# Substitutions in a minibinder against a phage gp6-like head-tail connector protein

The target was a phage gp6-like head-tail connector protein from bacteria.

Target sequence: MYITLEQAKKHLLVDEDFRADDMYILDLIAVAEDSVSKHLDIALDELEVGGTLPPAIIHAMLLMIGNLYANREPVSYGTVVKIPYSYEYLIGLYRKYTIK

Starting binder sequence: SFEFAEKVIASAKNEFDLILVLIALAIRASRGDEEAFNELKEIYEFLKELDEEVKNKEDPKLKRKREKFLKDLKELLELVKAEKEEYEAANQ

Structure prediction before any mutation:
């Protein structure tokens, strides 16, 4: 695991002493690392420089964790979390531009 | 022209898919791939331009999430640029 709970909480602006989400955030870190590895077909250790990942890659994974955490709104059983924010607007605007 | 960014945004099912593309481009660009760097920059510029069209149509929570995403993406681009330059210097 290349991202620590402490790094993730700092990025998420979650106080170190607020522990209610610790297990969830650890799960998001694991999802982010696994998703990069599987979807890009790359072993993360191949990206290592000096036993860690380059800062840009760490930041990109923290960006992923941040967006997953922001989408933690209550979800219905068995459905993918609906994305109720800027991304949904961007897709809607793109479709508006391209439906002609 | 935003041909690449438009294709990526149109094909992405959600923000997660978009971020996977950003990570792939960041990896390639950090290793000196100029095309990957230009593609990453194009996505940022395209999303920034779309931002102007939506800024008055969302609740404050969504506005803050959008602004944070663009800020984080700009920071990513800056980090990638620095790492690309460092890679190029080390391999010249």
């Amino acid at each position: 695991m290349y991202i620590t709970l402490e790094q993730a909480k700092k990025h998420l602006l979650v106080d170190e002493d607020f522990r209610a989400d610790d297990m969830y955030i650890l799960d998001l870190i694991a999802v982010a690392e696994d998703s990069v590895s599987k979807h890009l077909d790359i072993a993360l250790d191949e990206l290592e420089v000096g036993g860690t990942l380059p800062p840009a890659i760490i930041h990109a994974m923290l960006l992923m964790i941040g967006n997953l955490y922001a989408n933690r709104e209550p979800v219905s059983y068995g459905t993918v979390v609906k994305i109720p924010y800027s991304y949904e607007y961007l897709i809607g605007l793109y479709r508006k531009y391209t439906i002609k | 022209s935003f041909e690449f960014a438009e294709k990526v945004i149109a094909s992405a099912k959600n923000e997660f898919d978009l971020i996977l593309v950003l990570i792939a481009l960041a990896i390639r660009a950090s290793r000196g791939d100029e095309e990957a760097f230009n593609e990453l920059k194009e996505i940022y510029e395209f999303l920034k331009e779309l931002d102007e069209e939506v800024k008055n149509k969302e609740d404050p929570k969504l506005k803050r999430k959008r602004e944070k995403f663009l800020k984080d993406l700009k920071e990513l681009l800056e980090l990638v640029k620095a790492e690309k330059e460092e890679y190029e210097a080390a391999n010249q």

All structures and effects described here were predicted by a model rather than measured, and real binding may differ.

## 1. Phe16 to Asn

Relative to the starting sequence, changing binder Phe16 to Asn was predicted to be neutral for binding. The phenyl ring, on helix 2, had rested against target Ser35, Met64 and Leu68. Asparagine instead hydrogen-bonded to target Asn67, while binder Glu15 lost its own bond to that residue. The aromatic packing appeared dispensable, but the substitution was not kept.

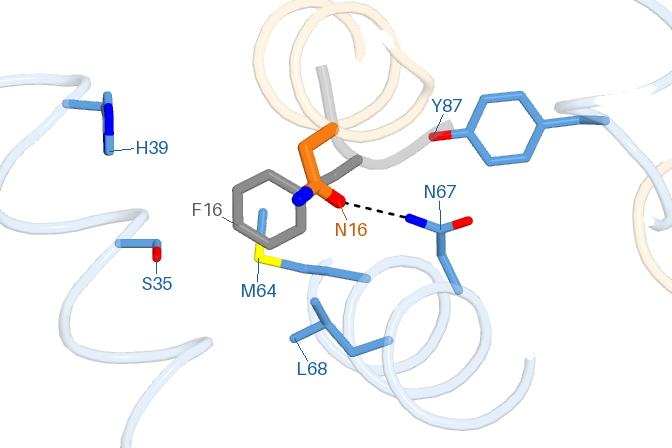
Phe16 to Asn, with the old side chain gray, the new one orange, and target residues, including Ser35, Met64 and Asn67, blue. Here and below, any dashes link polar atoms that lie close in one sampled model; the text counts only contacts that most of the models share.

## 2. Glu6 to Gln, Ala12 to Gly, Asn14 to Asp and Glu83 to Lys

When introduced together, these substitutions impaired predicted binding. All four positions lost steady contact with their target partners: Tyr94 for Glu6, Tyr87 for Ala12, Ile83 for Asn14, and Pro54 and Ala56 for Glu83. The binder shifted, and new contacts with target Leu93 and His11 apparently did not compensate. No single substitution could be blamed, and the starting design remained the parent sequence.

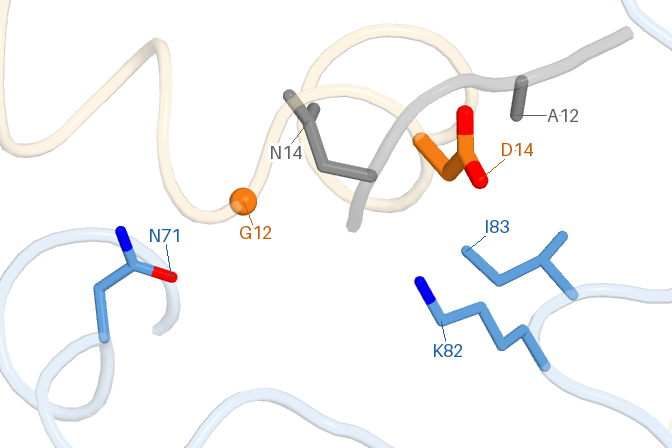
Asn14 to Asp and Ala12 to Gly near target Asn71, Lys82 and Ile83, with the old binder overlaid on the new pose.

## 3. Glu15 to Met

If tested, Glu15 to Met was expected to come out ahead of the parent sequence. On helix 2, glutamate had hydrogen-bonded to target Asn67 and touched Tyr87. Methionine lay against target Asn67 and Val75, while binder Ser11 gained contact with target Tyr89 and Leu90. A flexible, uncharged side chain may have suited these partly hydrophobic surroundings better. This mutant became the parent sequence.

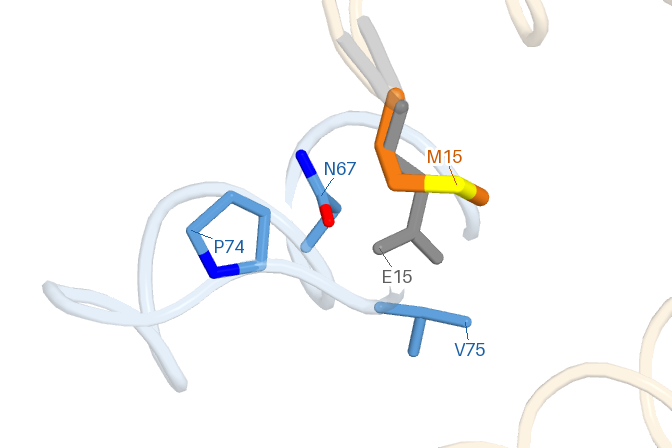
Glu15 to Met near target Asn67, Pro74 and Val75, with the old binder overlaid on the new pose.

## 4. Glu6 to Lys, Phe16 to Glu, Phe46 to Tyr and Lys65 to Asn

Against the parent sequence, this combination won on predicted binding. The binder shifted, bringing its Ile9 against target Tyr94, Arg95 and Thr98. On helix 1, Lys6 reached target Thr98, where glutamate had lacked a steady partner. On helix 3, Tyr46 hydrogen-bonded to the same threonine, replacing phenylalanine's contact with target Val81.

Binder Glu16 kept contact with target Met64, gave up His39 and hydrogen-bonded to Ser35. On helix 4, Lys65 had only grazed target Ala70 and Asn71, whereas asparagine bonded to the backbone of target Tyr85 and leaned on Tyr87. The new hydrogen bonds may have helped, although no substitution could be credited alone. All four were carried forward.

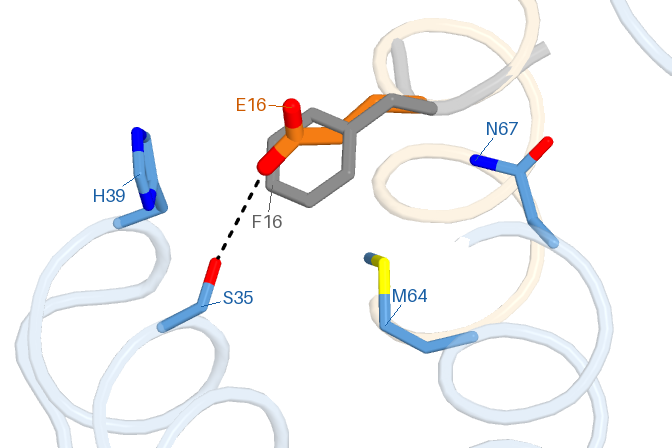
Phe16 to Glu near target Ser35, His39 and Met64, with the old binder overlaid on the new pose.

## 5. Ile19 to Leu

Ile19 to Leu was predicted to be detrimental relative to the parent sequence. Both isomers, on helix 2, met target Leu63, Met64 and Asn67, but binder Ala10, Glu16 and Lys61 lost their respective contacts with target Ile99, Met64 and Tyr85. Moving the side-chain branch may have disturbed the surrounding fit. Isoleucine was retained.

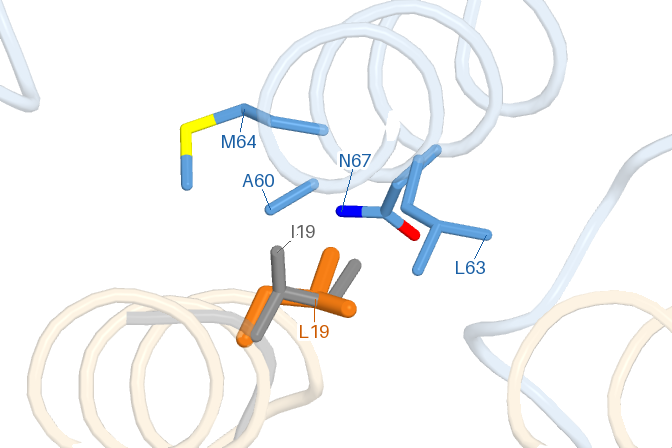
Ile19 to Leu beside target Ala60, Leu63, Met64 and Asn67.

## 6. Ser11 to Lys

When introduced into this binder, Ser11 to Lys had no appreciable effect on predicted binding. This helix 1 position no longer had a steady target partner, and lysine found none, which probably explained why the added charge mattered little. Serine stayed.

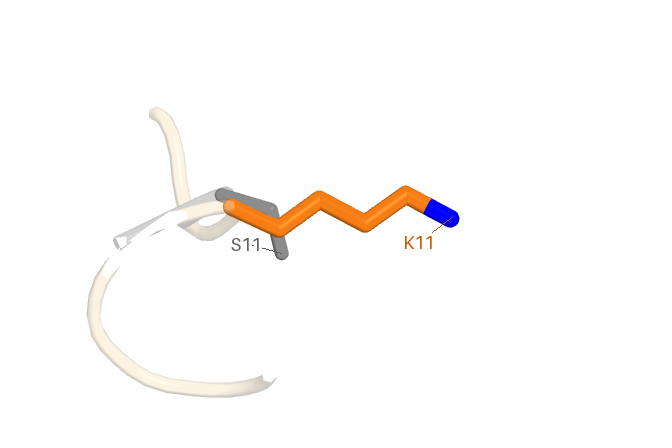
Ser11 to Lys, with no target residue close enough to be drawn.

## 7. Val54 to Ile

The Val54 to Ile mutant was expected to finish level with the parent sequence. Valine, on helix 3, already touched target Leu93 and Tyr97, and the larger isoleucine also reached Tyr94. Binder Glu58 gained a salt bridge to target Lys96 and a hydrogen bond to Tyr97. Why these additions brought no advantage was unclear, and the substitution was not kept.

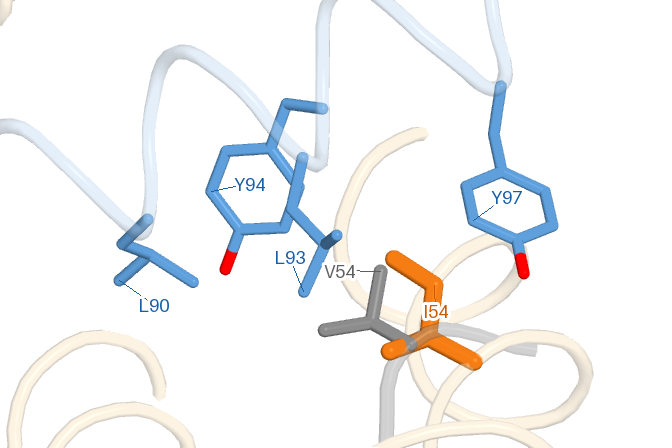
Val54 to Ile beside target Leu90, Leu93, Tyr94 and Tyr97.

## 8. Lys13 to Trp, Ile23 to Trp, Val54 to Leu and Val80 to Trp

Against the parent sequence, this mutant lost heavily on predicted binding. The model could not place it reliably, so its contacts were unknown. Previously, binder Ile23 had nestled among target Val36, Leu40, Ala60 and Met64, and the backbone of binder Lys13 had bonded to target Arg95. Tryptophan at position 23 may have been too bulky for that hydrophobic site, but its effect was not isolated. All four substitutions were discarded.

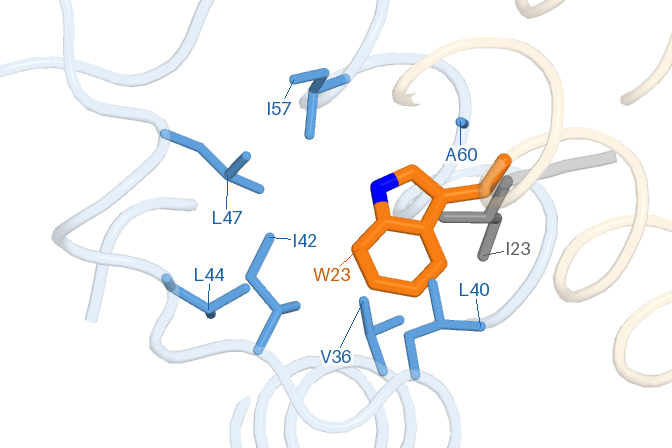
Ile23 to Trp overlaid on the parent's pose, near target Val36, Leu40, Ile57 and Ala60.

## 9. Ser30 to Val

Relative to the parent sequence, Ser30 to Val was predicted to benefit binding. Serine, on helix 2, had only brushed target Ala56, whereas valine packed against target Ile57. Replacing a small polar side chain with a branched aliphatic one plausibly extended the hydrophobic face of the helix. Val30 was carried forward.

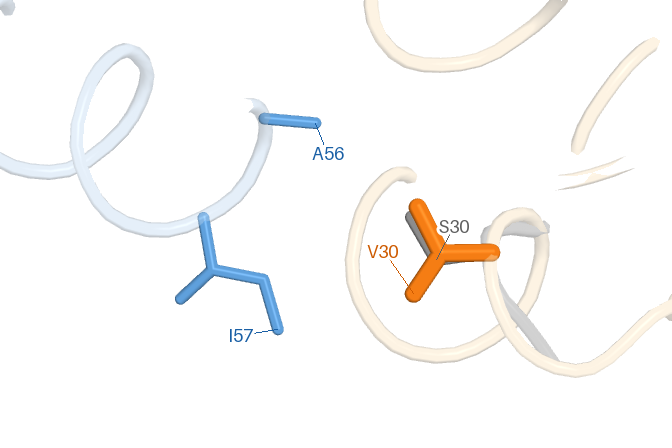
Ser30 to Val beside target Ala56 and Ile57.

## 10. Asn65 to Gln

Introducing Asn65 to Gln left predicted binding about the same. Asparagine lay against target Tyr85 and Tyr87. Glutamine, one methylene longer, kept both, added target Ser86 and made a hydrogen bond to the Tyr85 backbone that the current parent lacked. Either amide seemed to suit the site, and asparagine stayed.

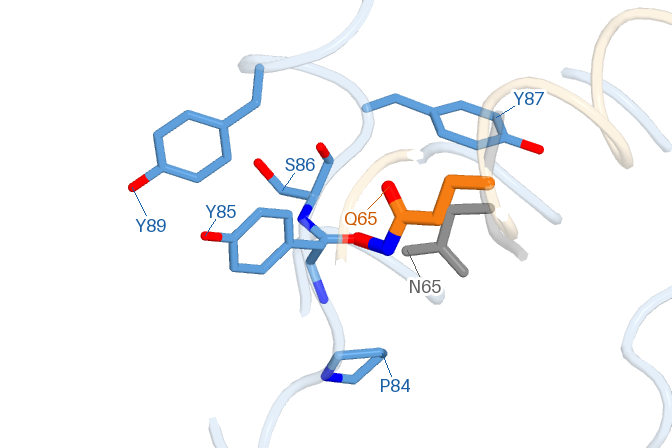
Asn65 to Gln near target Tyr85, Ser86 and Tyr87.

## 11. Ala24 to Val

If tested, Ala24 to Val was expected to fall behind the parent sequence. Both residues, on helix 2, touched target Leu40. With valine, however, binder Ile23 lost contact with that leucine, and binder Glu16 lost its hydrogen bond to target Ser35. The extra bulk may have kept the helix from seating closely, and alanine was retained.

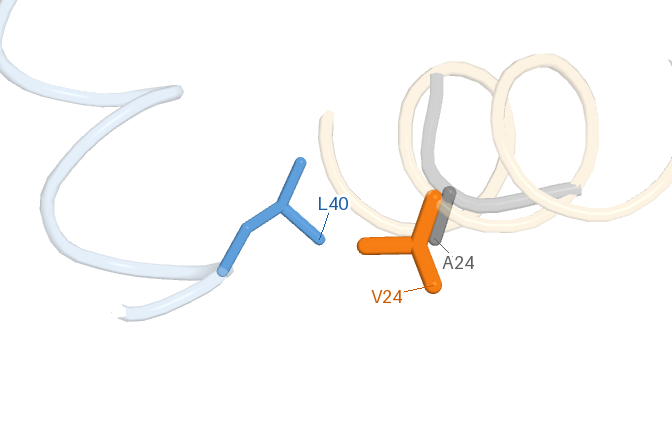
Ala24 to Val beside target Leu40.

## 12. Phe69 to Leu

Phe69 to Leu tied with the parent sequence on predicted binding. The ring, on helix 4, had packed against target Leu90 and Tyr94, which the smaller leucine scarcely reached. Binder Met15 also lost target Leu90, and binder Lys68 lost target Leu13. The thinner contacts did not explain the tie. Phenylalanine stayed.

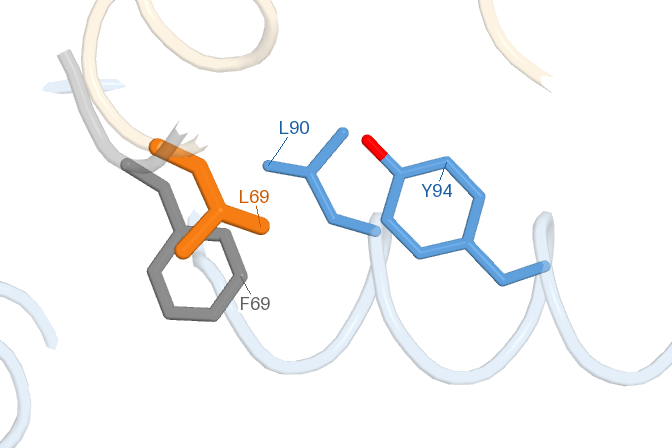
Phe69 to Leu beside target Leu90 and Tyr94.

## 13. Asn14 to Lys, Leu20 to Ile, Arg31 to Ser and Phe69 to Leu

These substitutions were predicted to be strongly detrimental relative to the parent sequence. The binder took a different pose, with no steady target contact at positions 14, 31 or 69. The hydrogen bond from binder Arg31 to the backbone of target Glu46 disappeared, although binder Ile20 kept target His39 and Met64 and added Val36. Since Phe69 to Leu alone had been neutral, the other substitutions or their combination with it probably caused the decline. None was kept.

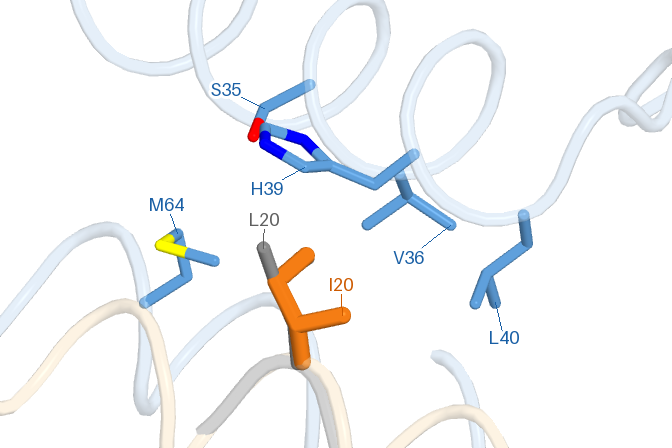
Leu20 to Ile near target Val36, His39 and Met64, with the old binder overlaid on the new pose.

## 14. Leu62 to Phe

In this binder, Leu62 to Phe had essentially no effect on predicted binding. Leucine, on helix 4, touched target Tyr89, and phenylalanine also reached Tyr85 and Ser86. Other binder residues gained contacts with target Val36, Tyr89 and Tyr97, while binder Leu79 lost target Pro55. Broader contact brought no evident advantage, and leucine stayed.

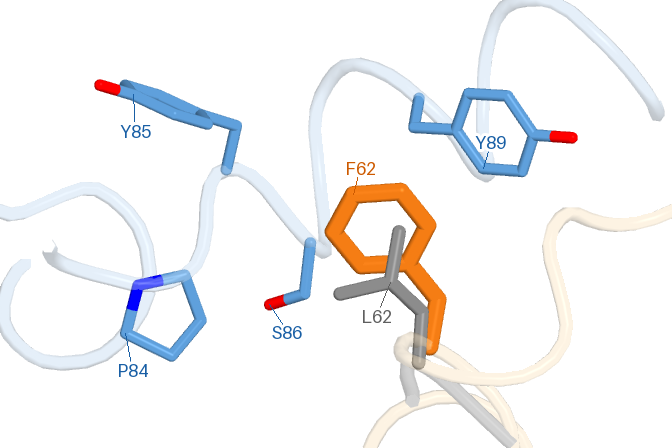
Leu62 to Phe near target Tyr85, Ser86 and Tyr89.

## 15. Val54 to Thr

Val54 to Thr was expected to come out even with the parent sequence. Threonine, similar in shape but polar, left target Leu93 and Tyr97 and only skimmed Gly78. The binder shifted, with helix 1 exchanging contacts at target Tyr94 and Thr98 for others at Ile83 and Tyr89. These changes may have offset one another. Valine was retained.

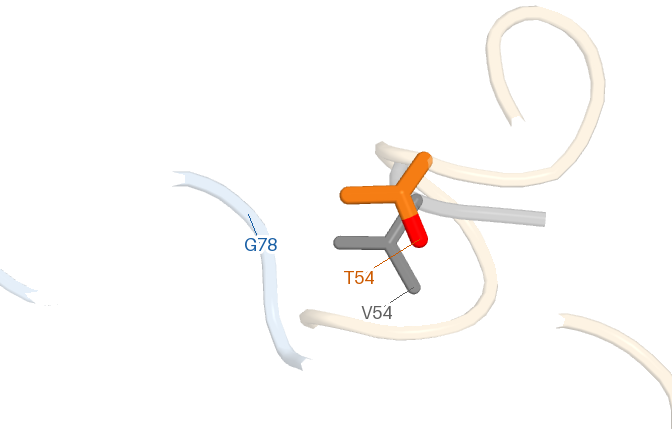
Val54 to Thr near target Gly78, with the old binder overlaid on the new pose.

## 16. Leu79 to Met

Against the parent sequence, Leu79 to Met was a predicted tie. Both side chains, on helix 4, covered target Pro55, Ala56 and His59, suggesting that either hydrophobic shape fitted. Elsewhere, binder Glu53 gained target Tyr97 and binder Asn65 lost target Tyr85. The substitution was not kept.

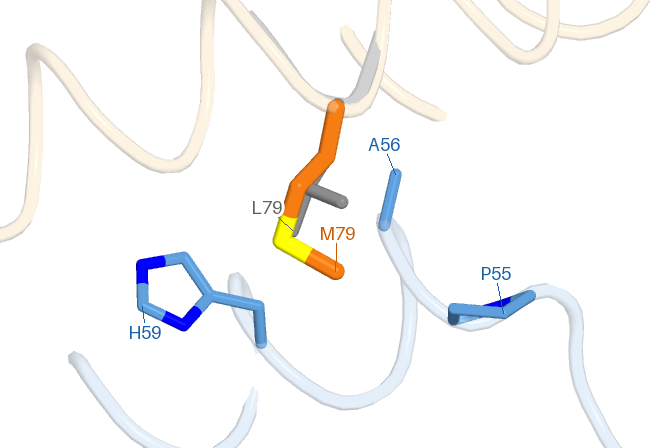
Leu79 to Met beside target Pro55, Ala56 and His59.

## What the predictions favored

The best design was mutant 9, predicted to bind far better than the start. It carried Glu6 to Lys, Glu15 to Met, Phe16 to Glu, Ser30 to Val, Phe46 to Tyr and Lys65 to Asn.

Final binder sequence: SFEFAKKVIASAKNMEDLILVLIALAIRAVRGDEEAFNELKEIYEYLKELDEEVKNKEDPKLKRNREKFLKDLKELLELVKAEKEEYEAANQ

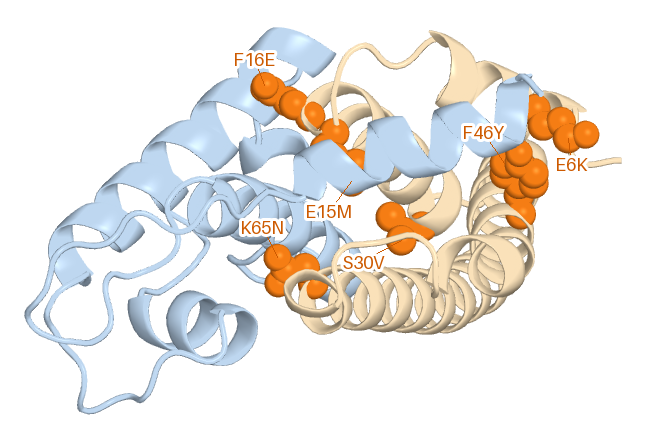
The final complex, with the target pale blue, the binder pale orange and the substituted side chains as orange spheres.

The predictions favored a closely fitted hydrophobic face on binder helix 2. Its Ile19, Leu20, Ile23, Ala24 and Ile27 covered a target surface including Val36, Leu40, Leu47, Ala60, Leu63 and Met64. Both single substitutions that improved predicted binding put nonpolar side chains at the ends of this face: Met15, finally against target Asn67, Tyr87, Leu90 and Ile91, and Val30, against target Ile57.

On helix 4, binder Leu76 and Leu79 supplied aliphatic packing around target Ala56 and His59, while binder Ile9, Leu47, Leu50 and Phe69 gathered around target Tyr94. Polar groups on binder Glu16, Arg31, Tyr46 and Glu83 bonded to target Ser35, the Glu46 backbone, Thr98 and the Ala56 backbone, respectively, though their individual contributions were not isolated.

Binder positions 11, 54, 62, 65, 69 and 79 tolerated the single substitutions tried, and extra contacts did not reliably help. The predictions favored keeping isoleucine over leucine at position 19 and alanine over valine at position 24. They disfavored the combinations that introduced several tryptophans or removed the hydrogen bonds of binder Arg31 or Glu83.